Client: The target is a bacterial Rrf2 family transcriptional regulator: MPVIFSRAGEYAIRGLIEMARHPEQKNWKIQDLAERTNAPAPYLAKTFQTLVRSQMLNSIKGRGGGFSFAVPSKNISLMDIVNIIDVPRLSRSCALGCPECDNSNECPIHEKWGPIRDMIIHTLSKPLDEFTH

The starting binder is: DDFFDEFFDELFDLQDELEEKYPDEDIDDLMKAIFAIFENGDFDPEELGEKLEQLFYDHGFDPDDYKKVLDLFKKAEENGFKNGEDFLDALLQ

Co-folded model of the target and the binder:
């Protein structure tokens, strides 16, 4: 499991990338996405509910309902997803999922991490569409 | 809501504990099997307990580890959900 993303964040990213990979299909049922992404359906449903609350996704209720992008996928970054799903953890941790950073717990690797951290942030800031191939 | 947030917080913590205890095992696959039991049965604690115990035994896990999962399913029943389909439908509203 990547240290950068929570489990909820990972499932959200898997689902959204799969949706972006298929722009011809606008409306997605959780069961279909779960099968395509090899993710447990309840986990995916929970994270997508959070994305609906944040207005990144629309939800269509009822039989035949599902989820669609409320914001074009070319305007969504992995960082946007992480900031919605993982705000408490990421705002308190370094980008690589280290324990909370504060003045009393300086990690020796923070000074040497700069270029690597910049590369990670750069990648996470790219639109979803760059991860579909 | 508050129930779903607490339920999934505990479920994610449980999965983290299992991944620490069984670092060479595919715990994502285990969770999918657990949710299949969850979706296909009523929230009858005796029946769920038997299925979960057998699942953990078949994967070579400590049979007592299933009890934490069972406790979570019991919380869903206590909140009024009669099965996993009912639970998922409410979550998606």
């Amino acid at each position: 499991m990547p240290v950068i993303f929570s489990r909820a964040g990972e499932y959200a990213i898997r689902g959204l990338i799969e949706m972006a990979r298929h722009p011809e299909q606008k409306n997605w049922k959780i069961q279909d996405l779960a099968e395509r992404t090899n993710a447990p359906a309840p986990y995916l449903a929970k994270t997508f509910q959070t994305l609906v609350r944040s207005q990144m996704l629309n939800s269509i209720k009822g039989r035949g309902g599902g989820f669609s992008f409320a914001v074009p996928s070319k305007n969504i970054s992995l960082m946007d997803i992480v900031n919605i799903i993982d705000v408490p953890r990421l705002s308190r941790s370094c980008a690589l999922g280290c324990p909370e950073c504060d003045n009393s717990n300086e990690c020796p690797i923070h000074e040497k991490w700069g270029p690597i951290r910049d590369m990670i942030i750069h990648t996470l800031s790219k639109p979803l569409d760059e991860f579909t191939h | 809501d508050d129930f779903f947030d607490e339920f999934f917080d505990e479920l994610f913590d449980l999965q983290d504990e299992l991944e620490e205890k069984y670092p060479d095992e595919d715990i994502d696959d285990l969770m999918k099997a657990i949710f299949a039991i969850f979706e296909n049965g009523d929230f009858d604690p005796e029946e769920l307990g038997e299925k979960l115990e057998q699942l953990f035994y078949d994967h070579g896990f400590d049979p007592d580890d299933y009890k934490k999962v069972l406790d979570l399913f019991k919380k869903a029943e206590e909140n009024g959900f009669k099965n996993g389909e009912d639970f998922l439908d409410a979550l998606l509203q």

Consultant: All structures and binding changes here are computed predictions, not measurements.

Client: Can the binder's F8Y mutant out-bind the starting sequence?

Consultant: No, it is predicted to fall short. F8, in the first helix, rests against the target's P42, Y43 and K46. With tyrosine, no reliable bound arrangement emerges. The added hydroxyl may be hard to accommodate, but there are no dependable contacts to confirm that.

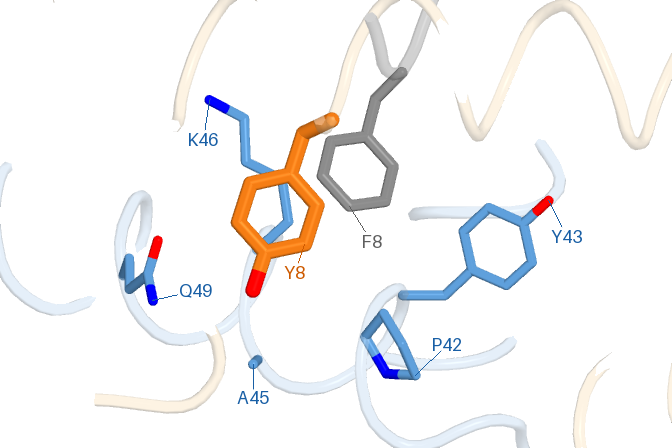
F8Y beside the target's P42, Y43, A45, K46 and Q49, with the old side chain gray, the new one orange and target residues blue. Each close-up shows one of several predicted models, with close polar atoms joined by dashes; only those that persist from model to model count as bonds in the text.

Client: Does Q15H improve binding?

Consultant: Yes, predicted binding improves greatly. Q15, also in the first helix, touches the target's R7 and hydrogen-bonds to its Y43. Histidine keeps both interactions and also lies against Y43, so a flat ring that can hydrogen-bond seems to suit this spot. Other contacts shift too: the binder's D28 loses its salt bridge to the target's R7 but settles against its Y11. This mutant becomes the parent sequence.

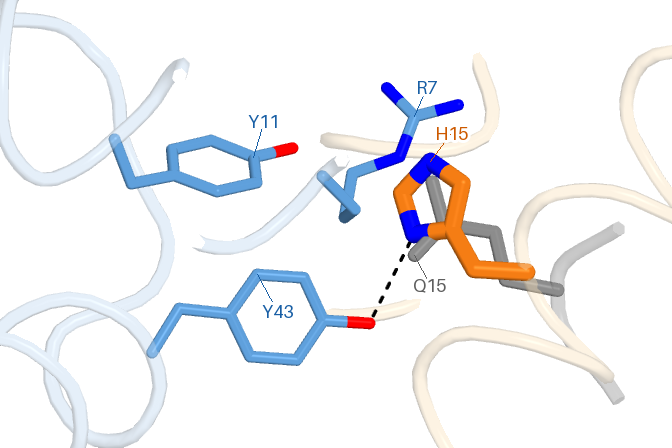
Q15H with the target's R7, Y11 and Y43.

Client: What consequence does D16E have for binding?

Consultant: Predicted binding becomes weaker. The binder's D16 forms a salt bridge with the target's R7, whereas glutamate only grazes M1, P2 and R7. The charge is unchanged, so the extra length probably misplaces the carboxylate.

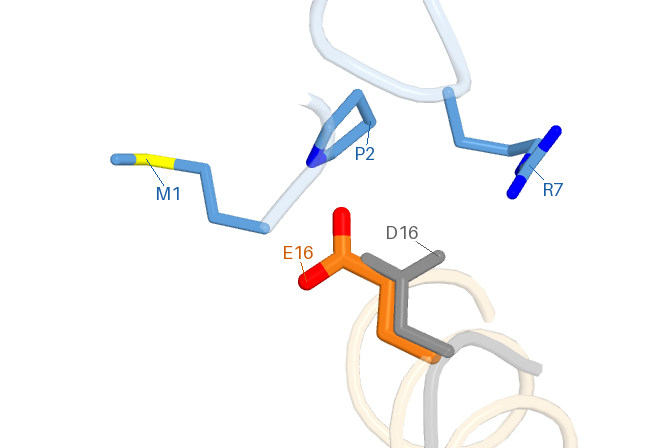
D16E with the target's M1, P2 and R7.

Client: Can D16Y out-bind the parent sequence?

Consultant: No, it falls short in the predictions. Tyrosine gives up the bridge to the target's R7 and finds no lasting contact in exchange. Both replacements suggest that this position needs a short acidic side chain.

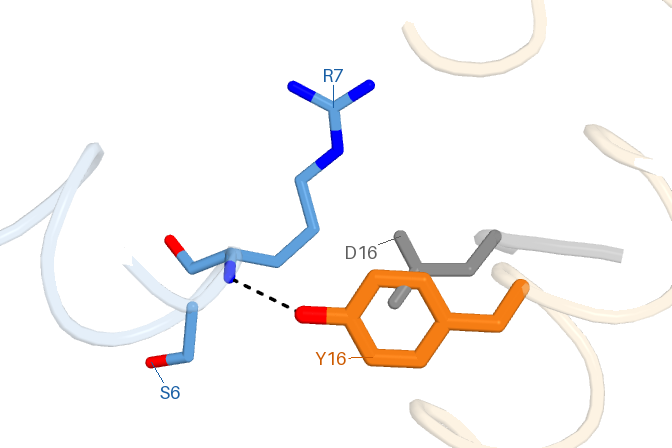
D16Y with the target's S6 and R7.

Client: Does D5N improve binding?

Consultant: No, it is predicted to be roughly neutral. D5, early in the binder's first helix, forms salt bridges with the target's K46 and R53. Asparagine offers only a hydrogen bond to K46, so the charge here appears dispensable. The parent sequence keeps D5.

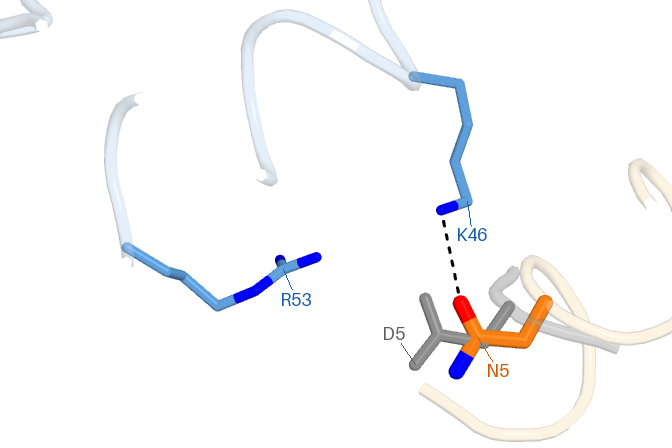
D5N with the target's K46 and R53.

Client: What consequence does L88F have?

Consultant: Computed binding is essentially unchanged. L88, in the binder's fifth helix, only brushes the target's Q31, P42 and A45. Phenylalanine sits more fully against A41 and P42, but that closer contact brings no clear benefit, and L88 stays.

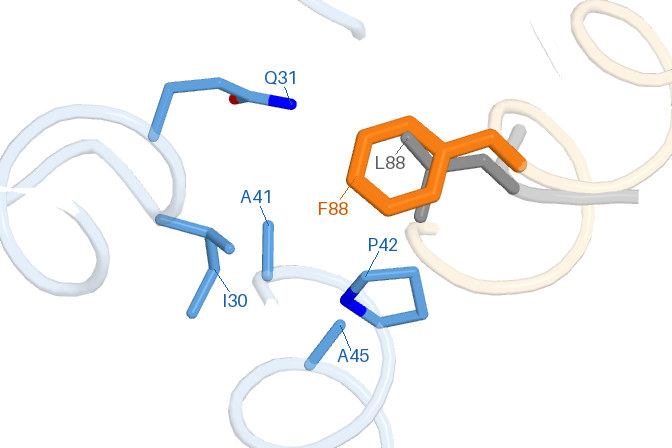
L88F with the target's I30, Q31, A41, P42 and A45.

Client: Can L92T out-bind the parent sequence?

Consultant: No, it is expected to fall short. L92, near the binder's end, nestles against the target's I30, A45 and F67 and makes a backbone hydrogen bond with Q49. Threonine merely skims A45 and S59. It is probably too short and polar for this hydrophobic patch.

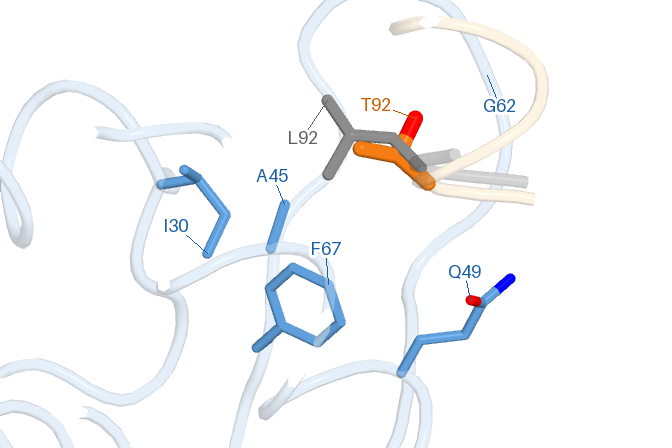
L92T with the target's I30, A45, Q49, G62 and F67.

Client: Does L11M improve binding?

Consultant: No, it makes predicted binding worse. Leucine and methionine both reach from the binder's first helix to the target's Y43, although the mutant loses the bridge from binder D5 to target R53. Since D5N also loses that bridge without evident cost, the contacts leave the decline unexplained. Leucine's branched, less flexible shape may fit better.

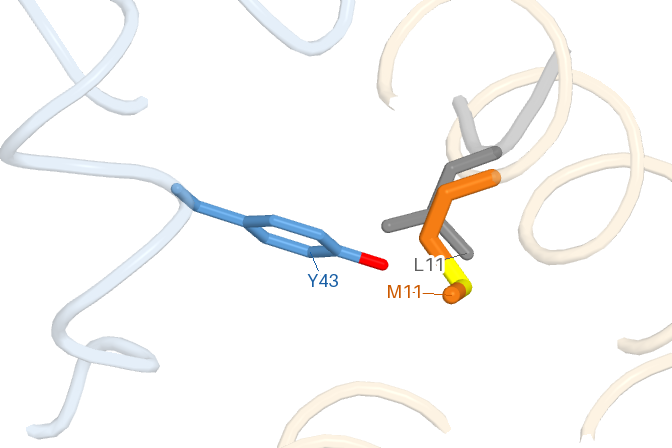
L11M with the target's Y43.

Client: What consequence does M31F have?

Consultant: Essentially none is predicted. M31, in the binder's second helix, leans on the target's Y43, and phenylalanine does likewise. Either hydrophobic side chain seems adequate, and the parent sequence retains methionine.

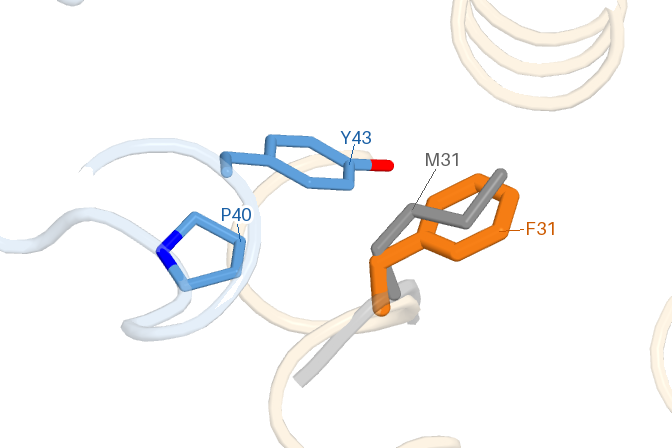
M31F with the target's P40 and Y43.

Client: Can L91Q out-bind the parent sequence?

Consultant: No, the prediction is a tie. L91, in the binder's fifth helix, contacts the target's P42, A45 and K46. Glutamine still touches P42 and A45, hydrogen-bonds to the backbone of P42, and takes over the backbone bond with Q49 from the binder's L92. Polar contacts may offset the lost hydrophobic contact. L91 stays.

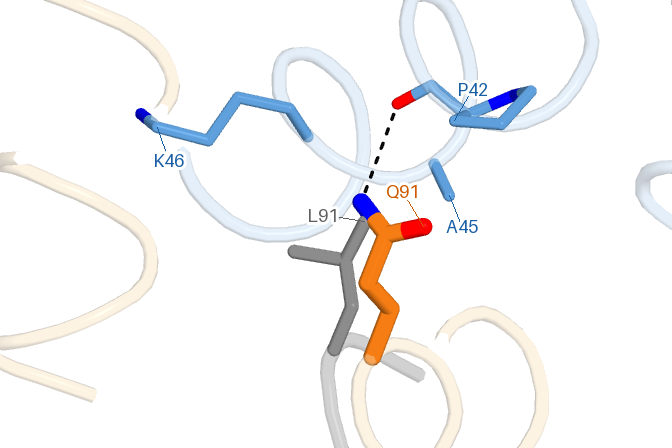
L91Q with the target's P42, A45 and K46.

Client: Does L11Q improve binding?

Consultant: No, modelled binding gets worse. Glutamine keeps leucine's contact with the target's Y43 and even adds a hydrogen bond to it. That bond may not repay the cost of pulling an amide out of water, and like methionine, glutamine lacks leucine's compact shape.

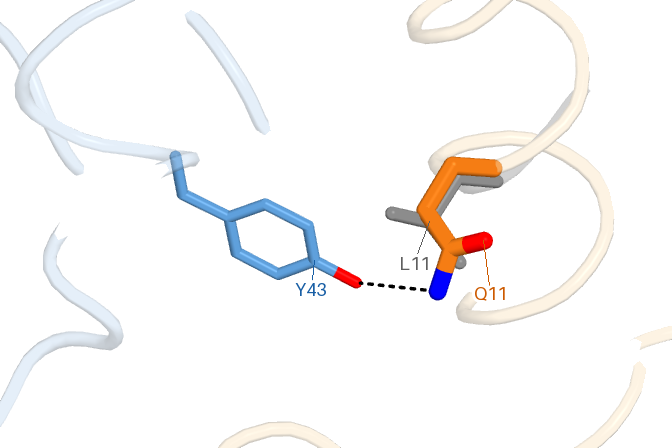
L11Q with the target's Y43.

Client: What consequence does F12M have?

Consultant: Predicted binding becomes much weaker. F12, in the binder's first helix, lies against the target's R7, A8 and Y43. Methionine reaches R7 and Y43 but loses A8. A flexible chain is probably a poor substitute for a broad, rigid ring here.

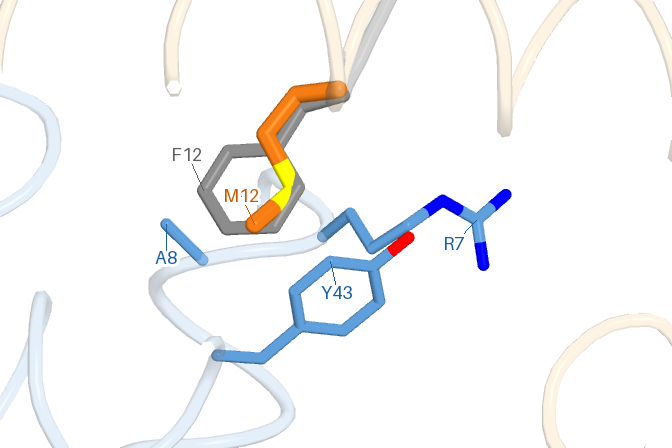
F12M with the target's R7, A8 and Y43.

Client: Can L11K out-bind the parent sequence?

Consultant: No, it is predicted to fall far short. Where leucine rests against the target's Y43, lysine leaves the complex without a trustworthy structure. Bringing a positive charge into a hydrophobic contact, on a surface already rich in arginine and lysine, is plausibly costly.

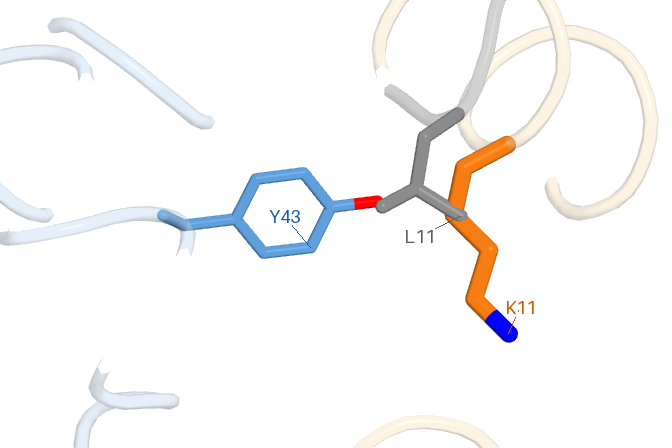
L11K with the target's Y43.

Client: Does F12D improve binding?

Consultant: No, it makes computed binding worse. Aspartate trades the ring's contacts with the target's R7, A8 and Y43 for a salt bridge to R7. The binder's H15 also leaves Y43 and hydrogen-bonds to R7. The new polar interactions apparently cannot make up for the ring.

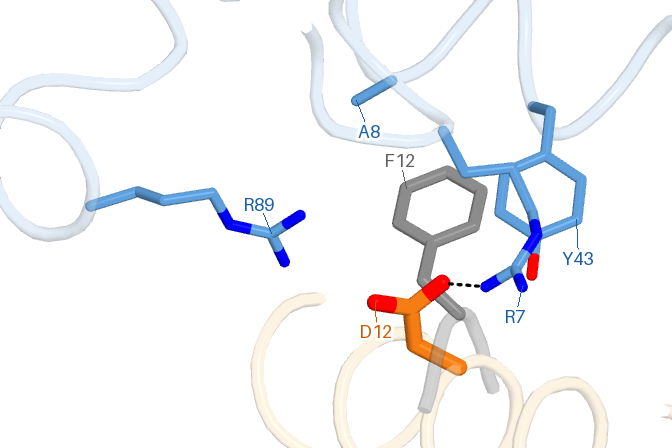
F12D with the target's R7, A8, Y43 and R89.

Client: What consequence does D28E have?

Consultant: Predicted binding becomes stronger. D28, in the binder's second helix, touches and hydrogen-bonds to the target's Y11 and forms a salt bridge with its R14. Glutamate preserves all of this and also reaches the target's P40. The extra length, unhelpful at position 16, seems useful here. This mutant becomes the parent sequence.

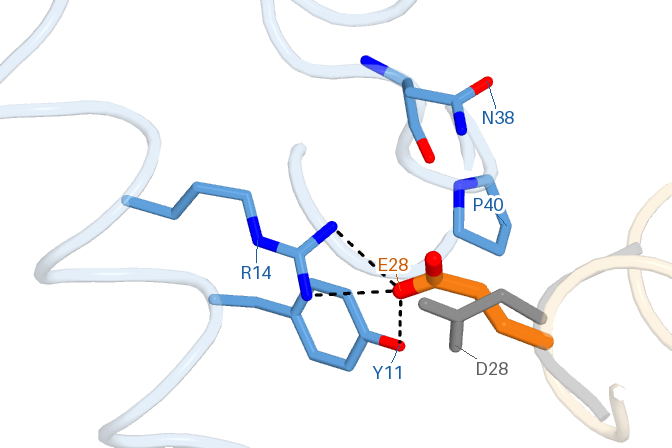
D28E with the target's Y11, R14, N38 and P40.

Client: Can F12M out-bind this parent sequence, which now carries E28?

Consultant: No, it is predicted to fall short, though less sharply than before. This time methionine touches the target's R7, A8 and Y43, just as phenylalanine does. Losing A8 therefore cannot be the whole explanation for the earlier result, and the ring itself probably matters.

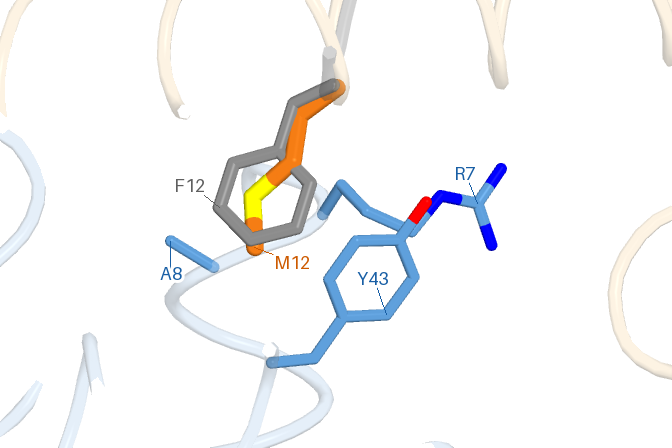
F12M in the E28 background, with the target's R7, A8 and Y43.

Client: Which design is best overall?

Consultant: Q15H+D28E, which has a confidently modelled interface and is predicted to bind far better than the start: DDFFDEFFDELFDLHDELEEKYPDEDIEDLMKAIFAIFENGDFDPEELGEKLEQLFYDHGFDPDDYKKVLDLFKKAEENGFKNGEDFLDALLQ

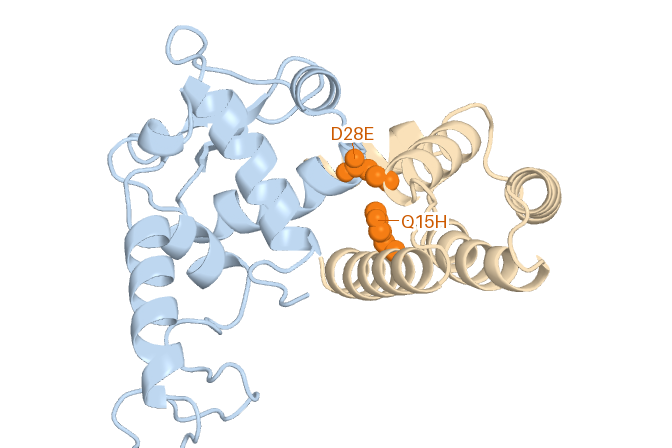
The whole final complex, with the target pale blue, the binder pale orange and the side chains of Q15H+D28E as orange spheres.

Client: What does this target want from a binder?

Consultant: The predictions favor a largely hydrophobic cluster around the target's Y43, formed by the binder's F8, L11, F12, H15, M31 and F35. They favor phenylalanine at 8 and 12, leucine at 11 and a hydrogen-bonding histidine ring at 15, while 31 accepts methionine or phenylalanine. F35 is untested.

Around that cluster, they favor acids of the appropriate length: binder D16 for the target's R7, and binder E28 for its Y11, R14 and P40. Binder position 92 does better with leucine against the target's A45 and F67, whereas 5, 88 and 91 tolerate the replacements tried.

The predictions argue against a hydroxyl on the ring at 8, flexible or charged side chains at 11, removing the ring at 12, a longer side chain at 16, and a small polar one at 92. Here, an added hydrogen bond or salt bridge is a poor trade for a well-fitted side chain in the central cluster.